The target was a type II toxin-antitoxin system VapC family toxin from Leptospira interrogans: MIKSIALDTSAYSSFARGNSQIAGLVQQASYICIPFVVLGELRAGFLGGNQMQSNERNLMKFLNDQRVIILHSDDQTSHHYARIYIYLRKRGITIPQNDLWIAALIAQYNIKLCTTDKHFENIEFLNIEKIDND

The starting design was a 78-residue minibinder: MSISEQIIALLERYKNDDSMTDEAKKVIRELAEAIKKGDLSKEEYYEYLERLEASSSNSKARKARHIIFVIKILLERQ

Modelled complex:
């Protein structure tokens, strides 16, 4: 069985700061998946800060690891997006649009998502690994 | 869509992608044609995937790694 994890923006940032829980999960995984929208969020954060060149260099090093997969959306992803959107709407819940695209990808591929974000707890059928942030 | 149809659609998306090496694109085209001619065993798929994995490195390998991952996941659903 292929053992894969996905990191959202919060989990990658926590990993980059040396979080041991995420480091252990990354070490054990066969594939580490980064949804494409997460790259945009990370880079926006880099540009807003004082260390953008160092942060970009570290991201590029991480993406060059042969176990690291950038996940792109496709036509099937849009069906998952729509189903999750209606699920949340019926419950009166709103989450950021990028989080909804992330949820669609992890549902589509049945991947465990590592996150510190509570928003994903609202989508009970997702496979979530909640990361403790210090 | 069937798993074979999903894999063909994925391969067709990338068969002419200039971010990939010529060898990777050749493997992609060959795999797409093989699937169109008849069902492949999981073992036959993995032979193509090993060639695809070996076809590129560094930043040019990123699309190939995505393709390999998706095909492996789809094959596990069979």
């Amino acid at each position: 069985m292929i053992k894969s994890i996905a990191l959202d923006t919060s989990a990658y940032s926590s990993f980059a700061r040396g979080n041991s829980q995420i480091a252990g999960l990354v070490q054990q995984a066969s594939y580490i998946c980064i949804p494409f929208v997460v790259l945009g969020e990370l880079r926006a954060g880099f540009l807003g800060g004082n260390q953008m060149q160092s942060n970009e260099r570290n991201l590029m090093k991480f993406l060059n690891d042969q176990r690291v997969i950038i996940l792109h959306s496709d036509d099937q992803t849009s069906h998952h997006y729509a189903r999750i959107y209606i699920y949340l709407r019926k419950r009166g819940i709103t989450i950021p649009q990028n989080d909804l695209w992330i949820a669609a990808l992890i549902a589509q591929y049945n991947i465990k998502l590592c996150t510190t974000d509570k928003h994903f707890e609202n989508i009970e059928f997702l496979n979530i690994e909640k990361i403790d942030n210090d | 869509m069937s798993i074979s149809e999903q894999i063909i659609a994925l391969l067709e998306r990338y068969k002419n992608d200039d971010s990939m090496t010529d060898e990777a694109k050749k493997v992609i085209r060959e795999l797409a044609e093989a699937i169109k001619k008849g069902d492949l065993s999981k073992e036959e798929y993995y032979e193509y995937l090993e060639r695809l994995e070996a076809s590129s490195s560094n930043s040019k390998a990123r699309k190939a790694r995505h393709i390999i991952f998706v095909i492996k996941i789809l094959l596990e659903r069979q």

The site centered on target strand residues S4, Y31, C33 and V68 to L71, bordered by helices and loops. All structures and binding effects described here were computed, and none was measured.

The binder engaged mainly through helix 4. Its F69 lay against target S4, Y31, C33, I69, L71 and I111, its V70 against Y109, and its K72 and E76 against I2. Binder R62, R65, H66, K72 and R77 supplied hydrogen bonds, as did R13 from helix 1. Each candidate was made from, and compared with, the best design so far, called the incumbent.

The S2→T candidate's affinity was estimated to be close to that of the incumbent. Neither serine nor threonine made lasting contact with the target from this binder loop, so the added methyl group presumably had nothing to act on. The starting design stayed in place.

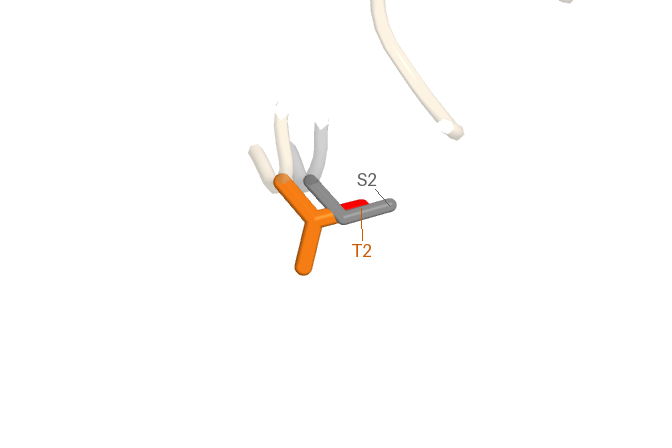
Binder mutation S2→T, with the old side chain gray and the new one orange; target residues, blue in close-ups, are too distant to be drawn here. Only one of the repeated predictions is pictured each time, with dashes for its possible hydrogen bonds; the text goes by what most predictions agree on, which may be fewer bonds.

For binding to the target, E53→L was predicted to be inconsequential. Neither side chain held a stable target contact from binder helix 3. Elsewhere, binder R13 traded its hydrogen bond to the target S73 backbone for a salt bridge with D74, and binder F69 lost contact with target S4. The mutation was not kept.

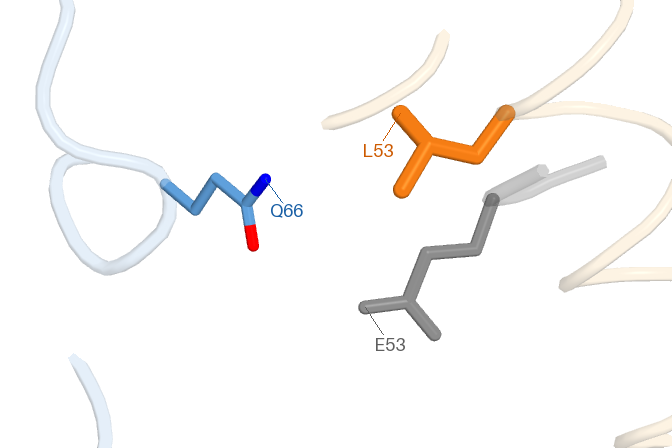
Binder mutation E53→L, with target Q66.

The R65→K candidate's modelled binding outperformed the incumbent's. On binder helix 4, arginine had hydrogen-bonded to the backbone of target L63 and V68 and rested against Q66. Lysine bonded to the backbone of target D65 and V68 and leaned on I69. Binder E76 also gained contact with target M1, while binder H66 lost its bond to the target I70 backbone. The shorter lysine may have fitted better among these backbone carbonyls while offering its hydrocarbon stem to the isoleucine. This candidate became the incumbent.

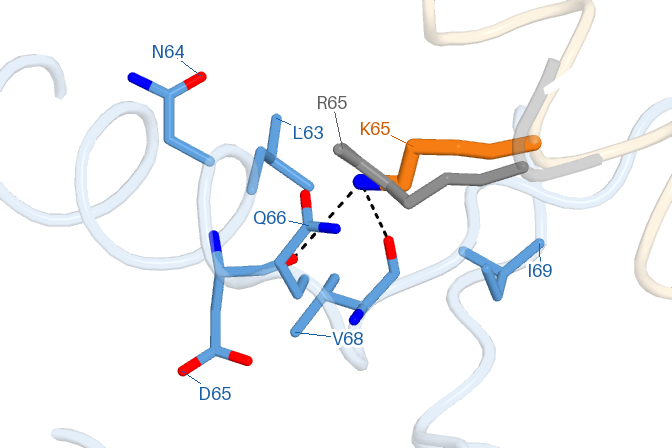
Binder mutation R65→K, with target L63, D65, Q66, V68 and I69.

E76→F was predicted to render the binder less potent at binding the target. The helix 4 glutamate had touched target M1 and I2 and hydrogen-bonded to the I2 backbone. Phenylalanine's side chain cannot make that bond, a possible reason for the decline, though the candidate could not be reliably placed on the target. E76 was retained.

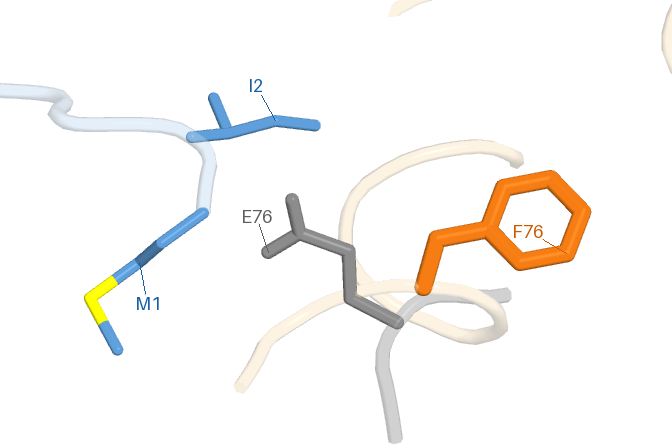
Binder mutation E76→F, with target M1 and I2.

Calculations indicated that F69→L strongly disfavored complex formation. The binder's phenylalanine had covered a largely nonpolar patch that included target Y31, C33, I69, L71 and I111. No dependable complex emerged with leucine, which is hydrophobic too but probably lacked the breadth to replace a flat ring. The incumbent stood.

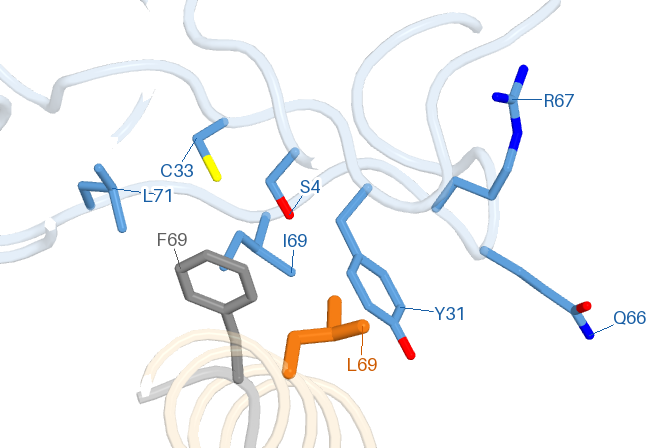
Binder mutation F69→L, with target S4, Y31, C33, I69 and L71.

The K72→W candidate's affinity was estimated to be far lower than the incumbent's. The binder's lysine had run alongside target I2 and hydrogen-bonded to Y31. Tryptophan left the binding geometry uncertain, so crowding by its large, rigid ring system was only a plausible explanation. The mutation was discarded.

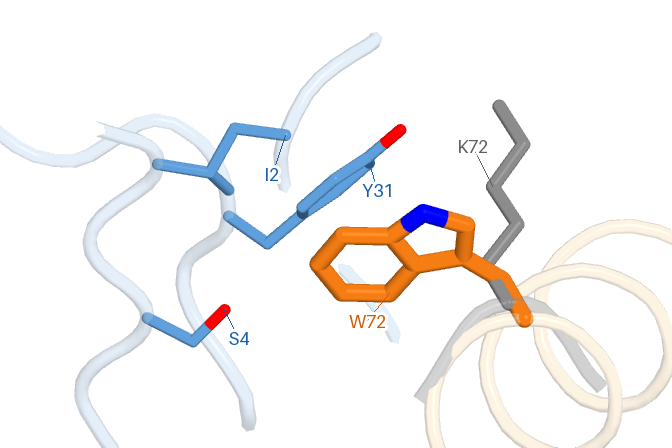
Binder mutation K72→W, with target I2, S4 and Y31.

F69→M was computed to be very harmful to binding and was rejected. No trustworthy arrangement of the two chains was found. Methionine is longer and more flexible than leucine, yet it also failed to replace the ring over the target strands, suggesting that shape or aromatic character mattered beyond hydrophobicity.

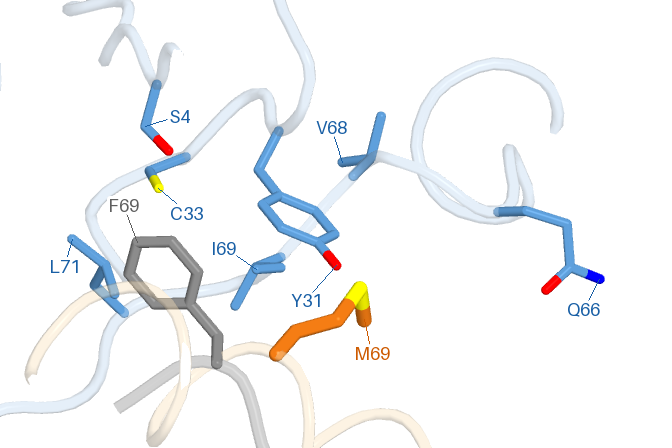
Binder mutation F69→M, with target S4, Y31, C33, I69 and L71.

The Q6→M candidate's predicted binding paralleled the incumbent's. Position 6, in binder helix 1, had no persistent target contact with either residue. Binder E76 lost touch with target M1 at no evident cost, and Q6 stayed.

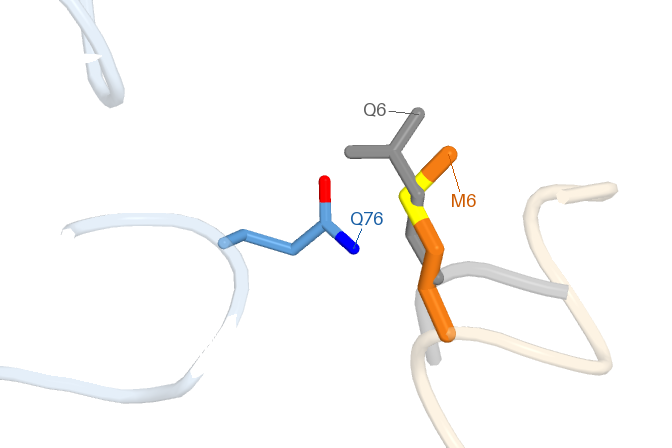
Binder mutation Q6→M, with target Q76.

E53→L, now tried on the incumbent carrying K65, was expected to make the binder less potent at binding the target. Glutamate and leucine each only grazed target Q66, and binder H66 regained its hydrogen bond to the target I70 backbone, so the contacts did not explain the decline. The mutation, neutral in the starting design, was again left out; its effect appeared to depend on the surrounding sequence.

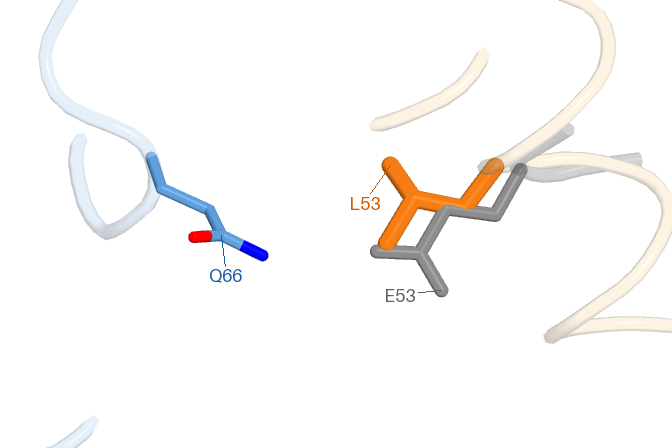
Binder mutation E53→L, shown with target Q66.

In the calculations, K63→S disfavored complex formation. This helix 4 lysine had only brushed target H72, and serine made no lasting contact. Elsewhere, binder K65 gained contact with target Q66, but binder R13, H66 and F69 lost contact with target D74, L71 and S4, respectively. Serine forms helices less readily than lysine and may have unsettled the binding helix. K63 was kept.

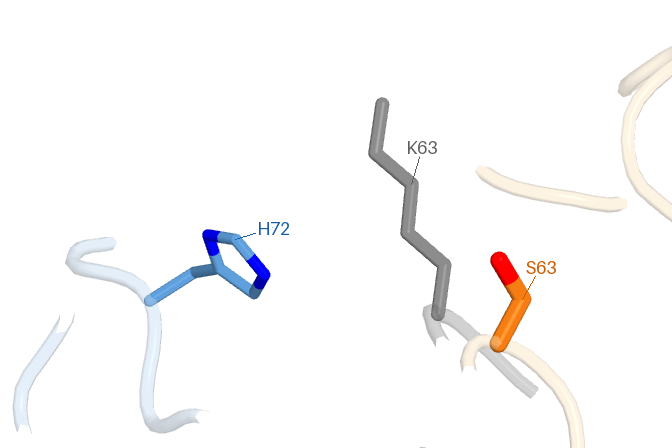
Binder mutation K63→S, with target H72.

The estimated affinity of the F69→S candidate fell far below the incumbent's. Its position on the target could not be established, but a small, polar serine was unlikely to cover the patch around target Y31, I69 and L71. Like leucine and methionine, it lacked the aromatic ring, and binder F69 remained.

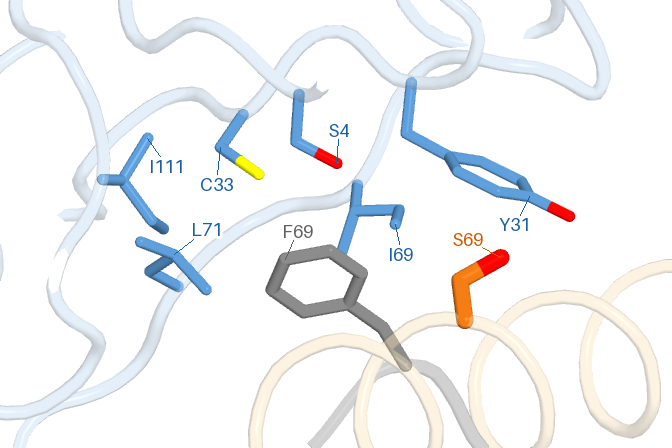
Binder mutation F69→S, with target S4, Y31, C33, I69, L71 and I111.

K72→Y was predicted to be harmful to binding. Tyrosine lay against target I2 and Y31 without lysine's hydrogen bond. Binder E76, a helical turn away, also lost its contact with target M1 and its bond to the I2 backbone. Together with the tryptophan result, this suggested that bulky rings fitted poorly here. The incumbent was unchanged.

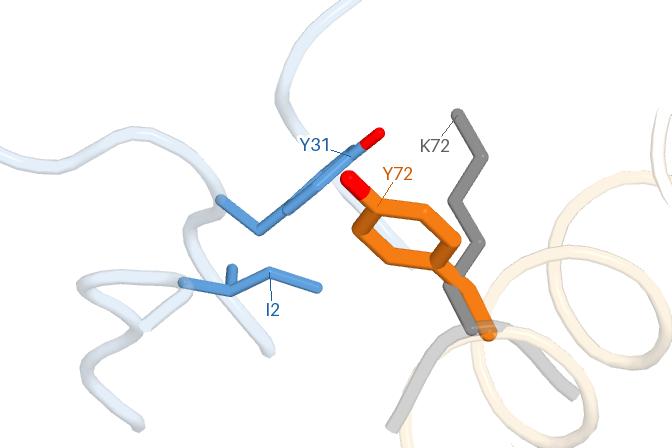
Binder mutation K72→Y, with target I2 and Y31.

The K72→M candidate's modelled binding was on a par with the incumbent's. Methionine also touched target I2 and Y31 without the hydrogen bond, but it left the other contacts intact. A slender, flexible side chain therefore seemed to matter more at binder position 72 than a charge or that bond. With no clear gain, lysine was retained.

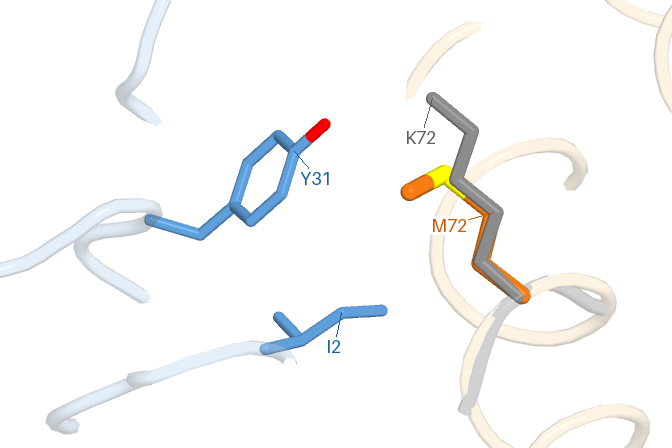
Binder mutation K72→M, with target I2 and Y31.

Q6→S was predicted to leave the binder neither more nor less potent at binding the target. Like glutamine and methionine, serine formed no stable target contact, and binder E76 again parted from target M1. This helix 1 position appeared tolerant, and the mutation was not adopted.

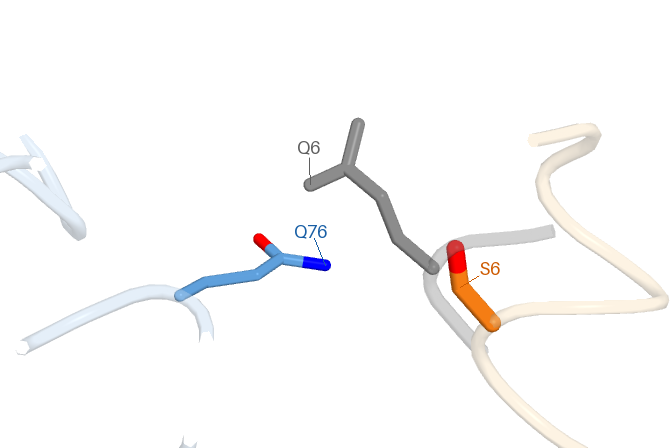
Binder mutation Q6→S, with target Q76.

Calculations indicated that R62→F strongly favored complex formation. The helix 4 arginine had lain against target L63 and I70 and hydrogen-bonded to N64. Phenylalanine gave up the bond but touched all of these residues and reached target M60 as well. Methionine, leucine and isoleucine make a greasy surface, which a ring could probably cover without the cost of pulling a charged group from water. This candidate, carrying F62 and K65, became the incumbent.

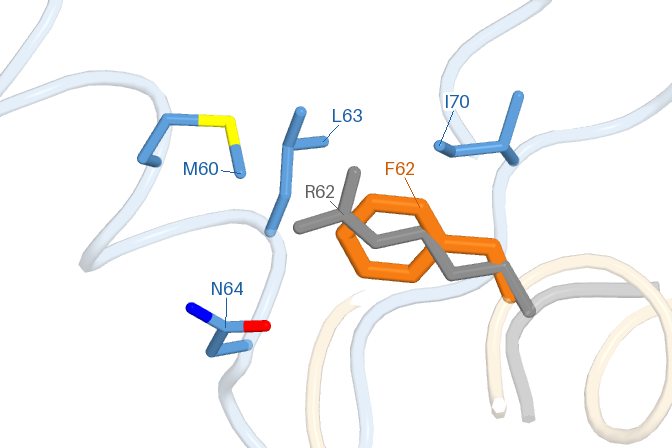
Binder mutation R62→F, with target M60, L63, N64 and I70.

The H66→Y candidate's affinity was estimated to be higher than that of the incumbent. The helix 4 histidine had contacted target L71 and H72 and hydrogen-bonded to the H72 backbone. Tyrosine preserved these interactions and added target I69, while binder K65 shifted from target I69 to Q66. The larger ring likely covered more of the nonpolar strand while still satisfying the backbone. The mutation was kept.

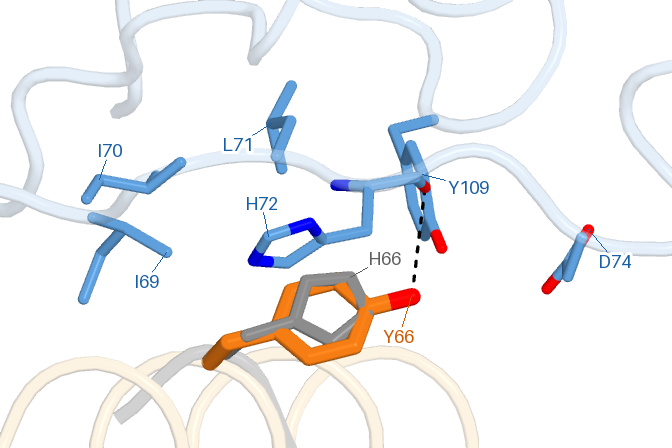
Binder mutation H66→Y, with target I69, I70, L71, H72, D74 and Y109.

The best design overall was R62→F/R65→K/H66→Y, which had a confidently modelled interface and was predicted to bind far better than the start: MSISEQIIALLERYKNDDSMTDEAKKVIRELAEAIKKGDLSKEEYYEYLERLEASSSNSKAFKAKYIIFVIKILLERQ

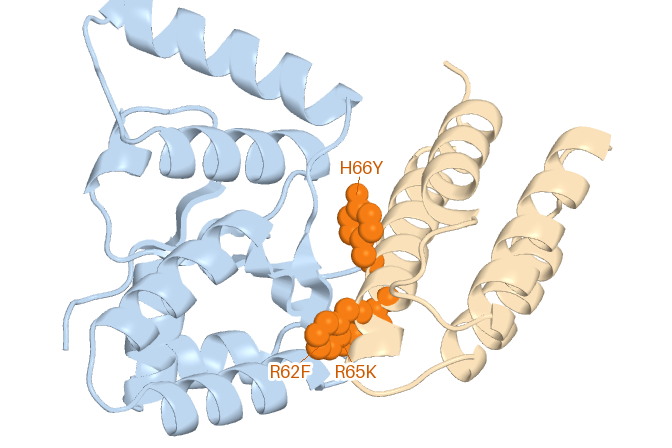
The final complex, with the target pale blue, the binder pale orange and the side chains that differ from the start as orange spheres.

Against this target, the predictions favored a helix presenting aromatic side chains to nonpolar surface: binder F62 against target M60, L63 and I70, binder Y66 against target I69, L71 and H72, and binder F69 against target Y31, C33, I69, L71 and I111. At binder position 65 they preferred lysine to arginine for bonding to the target backbone, and at 72 a slim chain, lysine or methionine, beside target I2 and Y31. Binder R13, V70 and R77 also contacted the target but were never varied.

The predictions argued most strongly against replacing binder F69 with leucine, methionine or serine, or putting tryptophan at 72. They also disfavored tyrosine at 72, phenylalanine for E76 and serine for K63, while mutations at the peripheral binder positions 2, 6 and 53 offered no predicted gain.